Client: Which surface of the target, a YlxR domain-containing protein from Bacillota, does this 93-residue minibinder cover?

The target is: MENKSGQGKEKRIPERQCLGCNRHRPKREMLRVVRGPDGSISLDFTGKKSGRGAYVCPERKCLQKARKSRRIENNLGCSIPEQVYDEMESELQAYEDRGTGNERAE

The starting binder is: QNVSEEEELEALEEIKKQIKKRYGLNFSPKQVYLMIVDMVIDEVENEKSLEGTIKFMQEFYKLDLKGIKDPKKRERIIKAIVTRLYNEAKAQQ

Co-folded model of the target and the binder:
């Protein structure tokens, strides 16, 4: 965040730091891991779920790096079961496959 | 009505204690505060209402604040912190 106030009509693009590679990127380009009010941990592809968010680049290597370092847990203030990590990695892979696939004729 | 700095710190210390008890993680009260800041900023960026953000945050920390026996005190403290942070975040949009 370079300025503390907006200028004119244009709004700043919020940025977040990847917990895997430490790069800063626009928030909308990041994968959000959300701890909800019920304690559940899930991926949030819209960025709109209420909860505590931790961010990684939308790449399996960054999610895996953040997993190995436990930075997601430290950021969210909780533990995350290995099965939940496995599910999130699978979900990310499926999302990437569908998001980059060819359009269907239906 | 008003919530003192001492009451806010009491809540942050209780949240810190519960995080350590449940997960073995060592947070400072400042780190707990910054977690709350981050969540409120996300709510403001997502155009959630102040009232909705207060209710969300009260639910999120409900169990973490159980060492503060008066439920109305818990709610009042969270409302005060969130209202201040929400207004600050809105002013910076």
């Amino acid at each position: 965040m370079e300025n503390k106030s907006g200028q004119g009509k244009e709004k700043r693009i919020p940025e977040r730091q990847c917990l895997g590679c430490n790069r800063h990127r626009p928030k909308r380009e990041m994968l959000r891991v959300v701890r909800g009010p019920d304690g559940s941990i899930s991926l949030d592809f819209t960025g709109k779920k209420s909860g505590r968010g931790a961010y990684v680049c939308p790449e399996r290597k960054c999610l895996q790096k953040a997993r190995k370092s436990r930075r997601i847990e430290n950021n969210l203030g909780c533990s995350i079961p290995e099965q939940v990590y496995d599910e999130m990695e699978s979900e990310l892979q499926a999302y990437e496959d569908r998001g980059t696939g060819n359009e269907r004729a239906e | 009505q008003n919530v003192s700095e001492e009451e806010e710190l009491e809540a942050l210390e209780e949240i810190k204690k519960q995080i350590k008890k449940r997960y073995g993680l060592n947070f400072s009260p400042k780190q707990v505060y910054l977690m709350i800041v981050d969540m409120v900023i996300d709510e403001v960026e997502n155009e959630k209402s102040l009232e909705g953000t207060i209710k969300f945050m009260q639910e999120f920390y409900k169990l973490d604040l159980k060492g503060i026996k008066d439920p109305k005190k818990r709610e009042r403290i969270i409302k005060a912190i969130v209202t201040r942070l929400y207004n600050e975040a809105k002013a910076q949009q």

Consultant: The binder's second helix meets a basic patch that includes target Arg16, Lys27, Arg32 and Arg52. Its first helix and following loop cover target Gly77 to Ser79, and its third helix lies against target Pro37. All structures and binding effects here are computed, not measured.

Client: What do tyrosine in place of the binder's Phe56 and arginine in place of its Phe60 do to the interaction?

Consultant: They are predicted to loosen it greatly. These third-helix phenylalanines flank target Pro37, and the mutant cannot be placed reliably. Arginine may be repelled by target Arg35 and Arg52, though neither change is isolated.

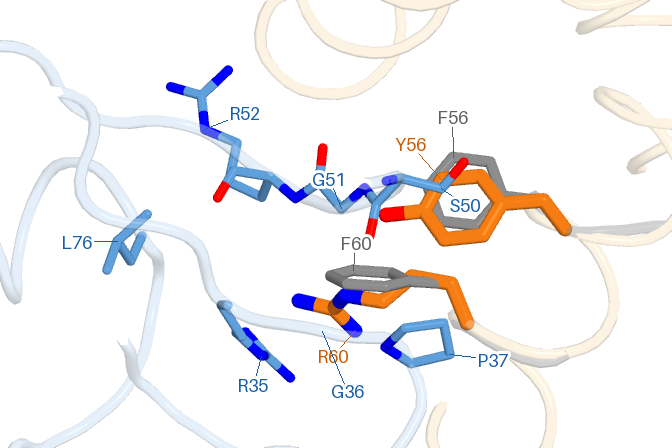
Tyr56 and Arg60 (orange) replace phenylalanines (gray), overlaid on the earlier pose near target Arg35, Pro37 and Arg52 (blue). In every panel, a dashed line is a polar contact in that particular model; some don't hold up in repeat predictions, and the text doesn't count them.

Client: What is the net effect of lysine in place of both Glu59 and Gln92?

Consultant: A net loss in predicted binding. Lys59 rests against target Pro37, which glutamate only grazes, but binder Asp42 loses its hydrogen bond to target Tyr55. Position 92 makes no lasting contact. Added positive charge may suit this basic surface poorly.

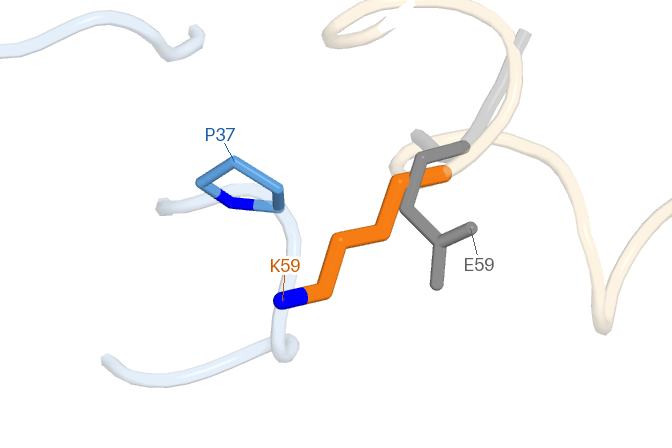
Lysine in place of Glu59, beside target Pro37.

Client: Is glutamate in place of Tyr23, with phenylalanine in place of Lys48, an upgrade or a downgrade?

Consultant: A steep predicted downgrade. Tyr23 originally covers target Gly77 to Ser79, and binder Lys48 hydrogen-bonds to target Ser50 and the target's Lys48 backbone. Without a dependable pose, the mutant's contacts are unknown.

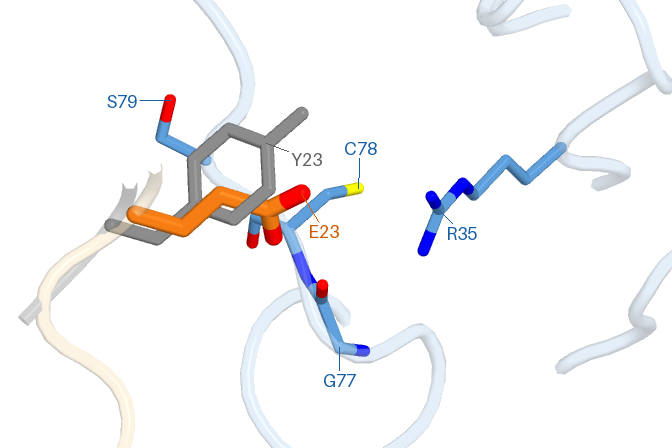
Glutamate in place of Tyr23, overlaid on the earlier pose near target Gly77 to Ser79.

Client: Do tryptophan in place of Phe27 and glutamate in place of Met39 reduce affinity?

Consultant: Yes, modelled affinity falls sharply, and the binder's placement becomes uncertain. Phe27 touches target Gly77, and Met39 touches target Gly51 and Arg52. Extra bulk or a partly buried charge might spoil that fit.

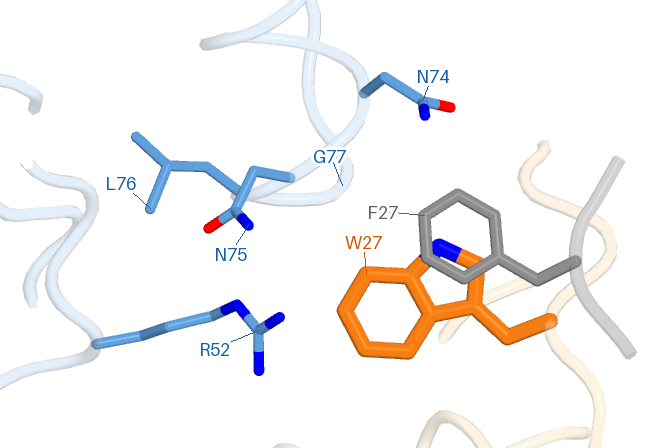
Tryptophan in place of Phe27, near target Asn74 to Gly77.

Client: How do you rate leucine in place of Lys21 with glutamate in place of Asp42?

Consultant: The pair helps predicted binding, and this mutant becomes the current lead. Glu42 keeps aspartate's salt bridges to target Arg16, Lys27 and Arg32 and its hydrogen bond to target Tyr55. Binder Asn46 gains a bond to target Lys27, while binder Glu43 leaves target Ser50. Longer reach may help, but so might Leu21, away from the interface.

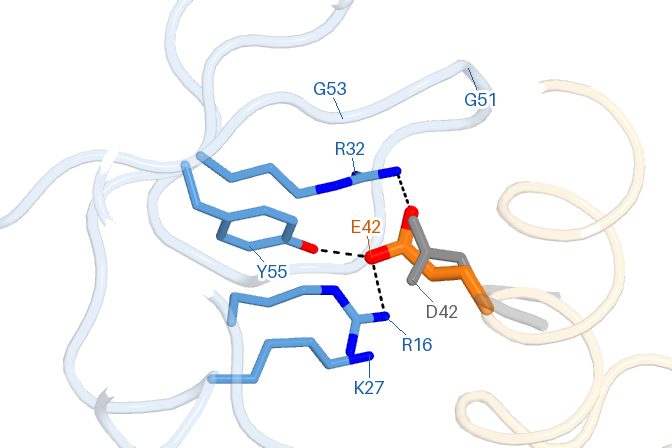
Glutamate in place of Asp42, among target Arg16, Lys27, Arg32 and Tyr55.

Client: How does the interaction respond to glutamate in place of Tyr23 and leucine in place of Gln92?

Consultant: It is expected to loosen. Glu23 hydrogen-bonds to target Ser79 and still touches target Cys78, but no longer Gly77; position 92 stays clear. Polar bonds seem a poor exchange for the ring's coverage.

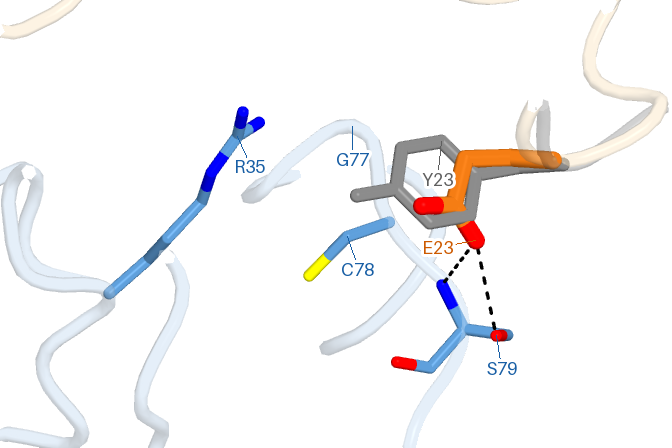
Glutamate in place of Tyr23, near target Cys78 and Ser79.

Client: What is the net result of isoleucine in place of Tyr23 and histidine in place of Asn46?

Consultant: A large computed loss. His46 keeps the bond to target Lys27 and adds target Gly47, but Ile23 misses target Ser79, and binder Leu25 and Phe27 leave target Gly77. Tyrosine may help seat that binder loop.

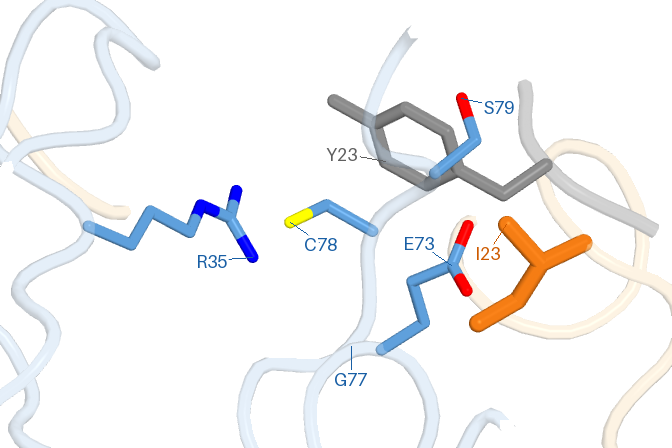
Isoleucine in place of Tyr23, near target Gly77 to Ser79.

Client: Arginine in place of Met35 and valine in place of Ile41: upgrade or downgrade?

Consultant: A major downgrade in the model. The arginine keeps methionine's contacts with target Arg52 and bonds to the backbone of target Asn74 and Asn75, but repulsion from Arg52 may outweigh that gain. Neither residue at 41 engages the target.

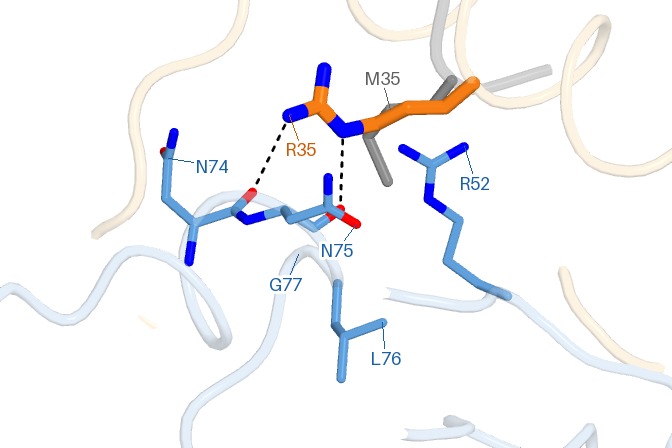
Arginine in place of Met35, near target Arg52, Asn74 and Asn75.

Client: Does affinity drop with glutamate in place of Met35 and histidine in place of Gln92?

Consultant: Yes, predicted affinity drops greatly. Glu35 forms a salt bridge with target Arg52, but the backbone hydrogen bond there disappears, and binder Leu25, Phe27 and Phe60 lose some packing. His92 stays clear. With either charge faring badly, position 35 probably prefers methionine's neutral chain.

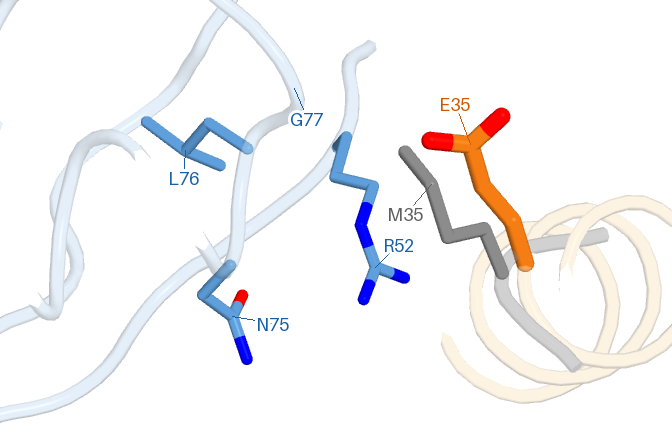
Glutamate in place of Met35, beside target Arg52.

Client: Do phenylalanine in place of Leu25 and threonine in place of Asp64 help or hurt?

Consultant: They hurt predicted binding. Phe25 retains target Gly77 and Cys78 and adds target Glu73 and Asn74, while Thr64 gives up a faint contact with target Arg35. The contacts do not readily explain this loss.

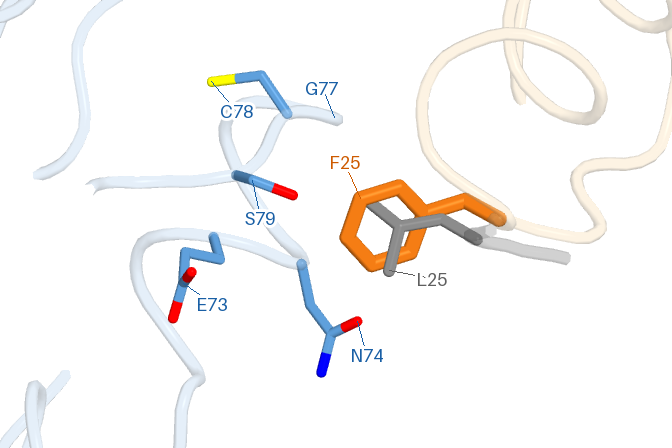
Phenylalanine in place of Leu25, near target Glu73, Asn74 and Cys78.

Client: What happens to the interaction with phenylalanine in place of Tyr23 and leucine in place of Phe60?

Consultant: It loosens greatly in the prediction, leaving no trustworthy arrangement. Phe60 spans target Arg35, Gly36, Pro37 and Arg52, which leucine may be too small to cover. The missing tyrosine hydroxyl could also matter.

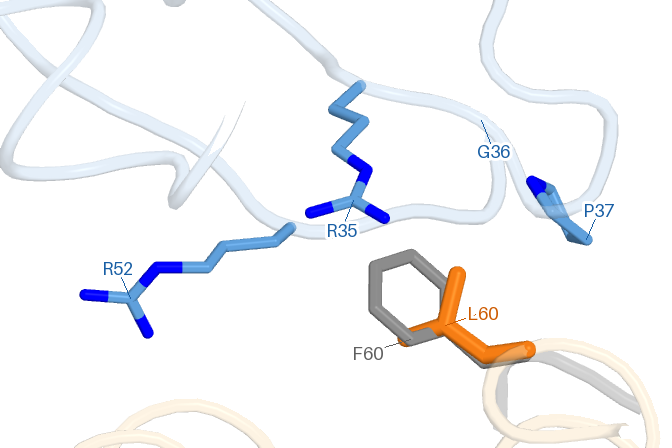
Leucine in place of Phe60, overlaid on the earlier pose near target Arg35 to Pro37.

Client: What is the net effect of tyrosine in place of Phe27 and asparagine in place of Gln93?

Consultant: A predicted loss. Tyr27 still touches target Gly77 and adds hydrogen bonds to the backbone there and at target Asn74, while position 93 remains free. These contacts leave the decline unexplained.

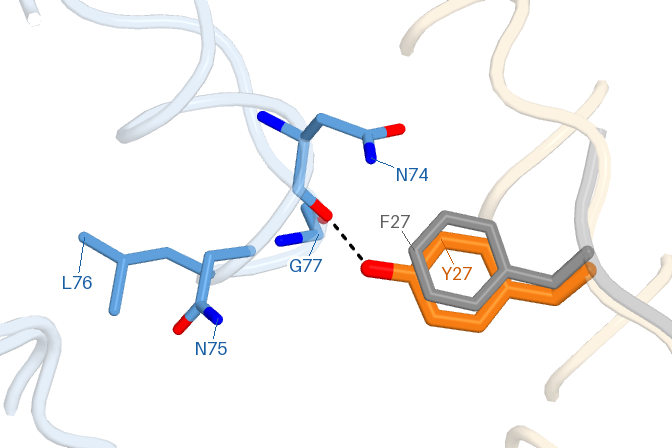
Tyrosine in place of Phe27, near target Asn74 and Gly77.

Client: Is glutamate in place of Met35, with aspartate in place of Asn46, a step up or down?

Consultant: A long step down, as modelled. The new acids form salt bridges, Glu35 with target Arg35 and Asp46 with target Lys27, but the binder shifts, taking Tyr23 off target Cys78 and Ser79. The charge pairs apparently cannot compensate.

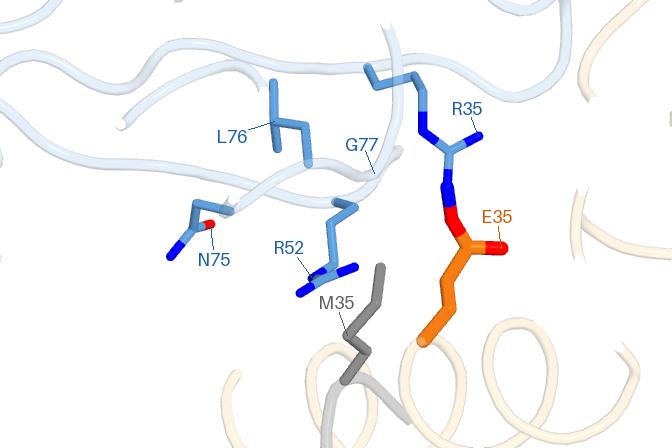
Glutamate in place of Met35, near target Arg35 and Arg52.

Client: Do phenylalanine in place of Ile36 and arginine in place of Lys48 reduce affinity?

Consultant: No, predicted affinity rises, and both join the current lead. Arg48 hydrogen-bonds to the target's Lys48 backbone, whereas the lysine it replaces has no stable contact. Position 36 stays off the target, though an effect within the binder could contribute.

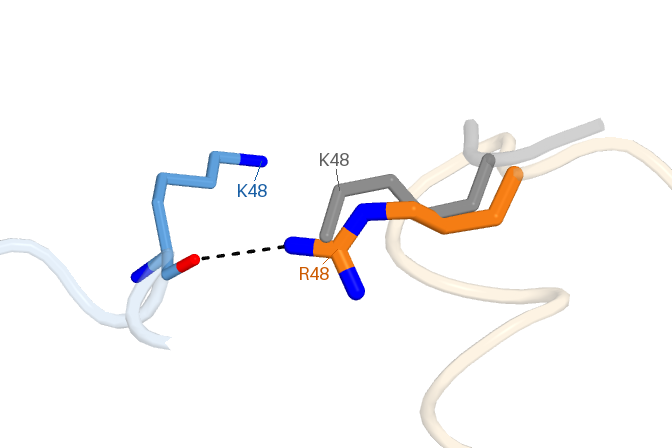
Arginine in place of binder Lys48, beside target Lys48.

Client: How do alanine in place of Glu45 and methionine in place of Phe60 rate?

Consultant: They hurt predicted binding badly, and no convincing pose emerges. Alanine cannot make Glu45's salt bridges to target Arg16 and Lys27, and methionine lacks the flat ring lying against target Arg35 to Pro37. Either could be responsible.

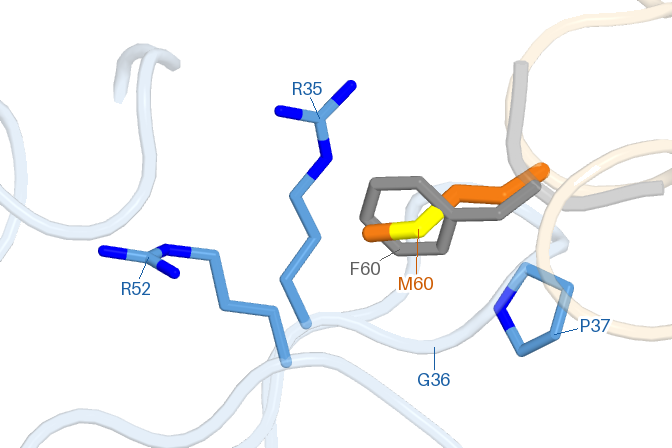
Methionine in place of Phe60, overlaid on the earlier pose near target Pro37 and Arg52.

Client: What do aspartate in place of Glu45 and tyrosine in place of Arg48 do to the interaction?

Consultant: They loosen it greatly in the model. Asp45 keeps target Pro14 and Arg16 but loses the salt bridge to target Lys27, plausibly because it is shorter. Tyr48 also gives up arginine's bond to the target backbone.

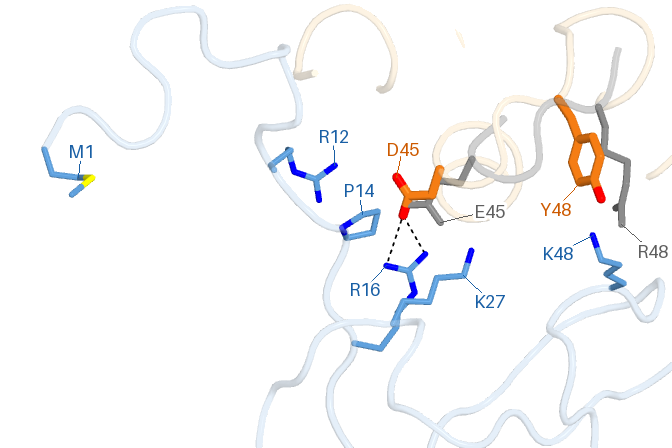
Asp45 and Tyr48 replace glutamate and arginine, near target Arg16, Lys27 and Lys48.

Client: And the net result of aspartate in place of Glu45 with glutamate in place of Phe60?

Consultant: A large predicted loss, without a reliable pose. This shortens the acid facing target Arg16 and Lys27 and puts charge where a nonpolar ring meets target Pro37; both may be costly.

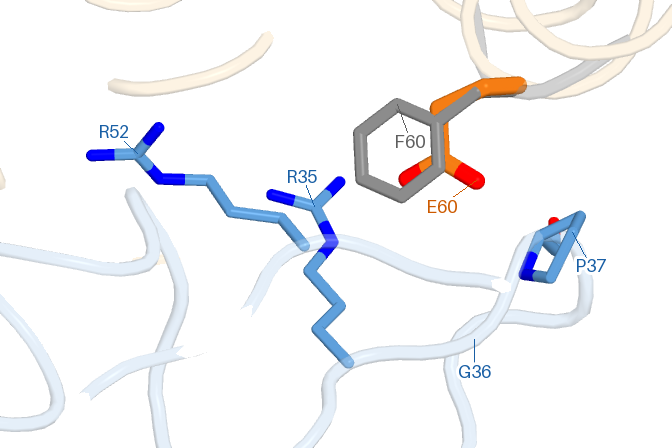
Glutamate in place of Phe60, overlaid on the earlier pose near target Arg35 and Pro37.

Client: Lysine in place of Phe27 and methionine in place of Phe56: upgrade or downgrade?

Consultant: A predicted upgrade, and both enter the current lead. Binder Lys27 exchanges contact with target Gly77 for a hydrogen bond to the target's Asn74 backbone. Met56 preserves packing against target Pro37 and Gly51. Binder Leu25 also gains target Asn74, and binder Glu59 gains target Pro37. Neither change can claim sole credit.

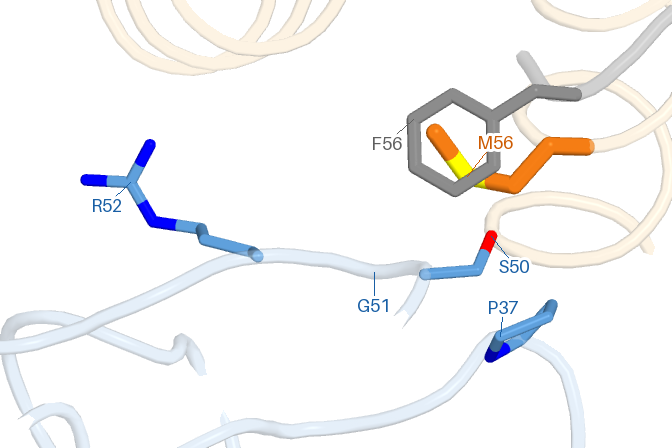
Methionine in place of Phe56, near target Pro37 and Gly51.

Client: Do isoleucines in place of Leu25 and Arg48 reduce affinity?

Consultant: No, computed affinity seems steady, so the current lead stands. Ile25 keeps target Asn74, Gly77 and Cys78, Ile48 loses the backbone bond, and binder Ile19 picks up target Gly77. That bond looks dispensable, which points toward Asp45 in the earlier loss with Tyr48.

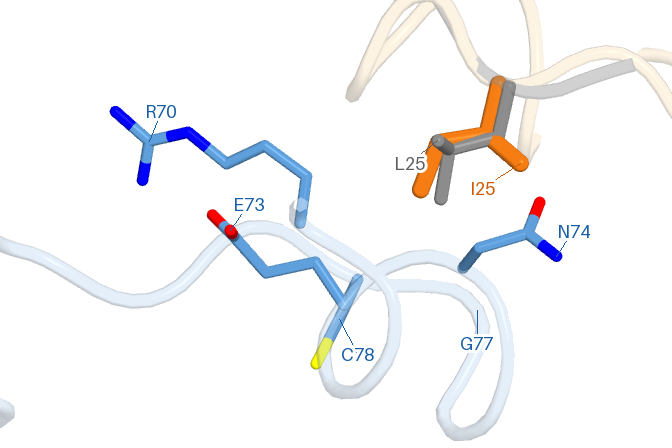
Isoleucine in place of Leu25, near target Asn74, Gly77 and Cys78.

Client: Which design is best overall?

Consultant: The one carrying Leu21, Lys27, Phe36, Glu42, Arg48 and Met56. It is predicted to bind far better than the start, with a confidently modelled interface.

Its sequence is: QNVSEEEELEALEEIKKQIKLRYGLNKSPKQVYLMFVDMVIEEVENERSLEGTIKMMQEFYKLDLKGIKDPKKRERIIKAIVTRLYNEAKAQQ

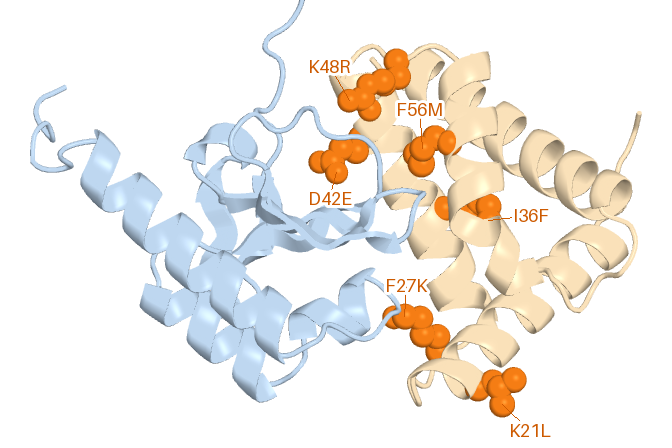
The final complex, target pale blue and binder pale orange, with changed side chains as orange spheres.

Client: So what does this target want from a binder?

Consultant: The predictions favor acids facing the basic patch: long ones at binder positions 42 and 45 for target Arg16 and Lys27, alongside the unvaried binder Asp38 at target Arg52. Around these they favor uncharged packing, with Met35 and Met39 against target Arg52, Phe60 and Met56 around target Pro37, and Tyr23 plus leucine or isoleucine at 25 over target Gly77 and Cys78. Lysine suits binder position 27, at least alongside Met56, and 48 seems more forgiving.

They disfavor charge at binder position 35, a shorter side chain at 45, larger aromatics at 25 or 27, and replacing Tyr23 or Phe60, although paired changes make each attribution an inference. An added salt bridge or hydrogen bond is not expected to pay when the surrounding packing is lost.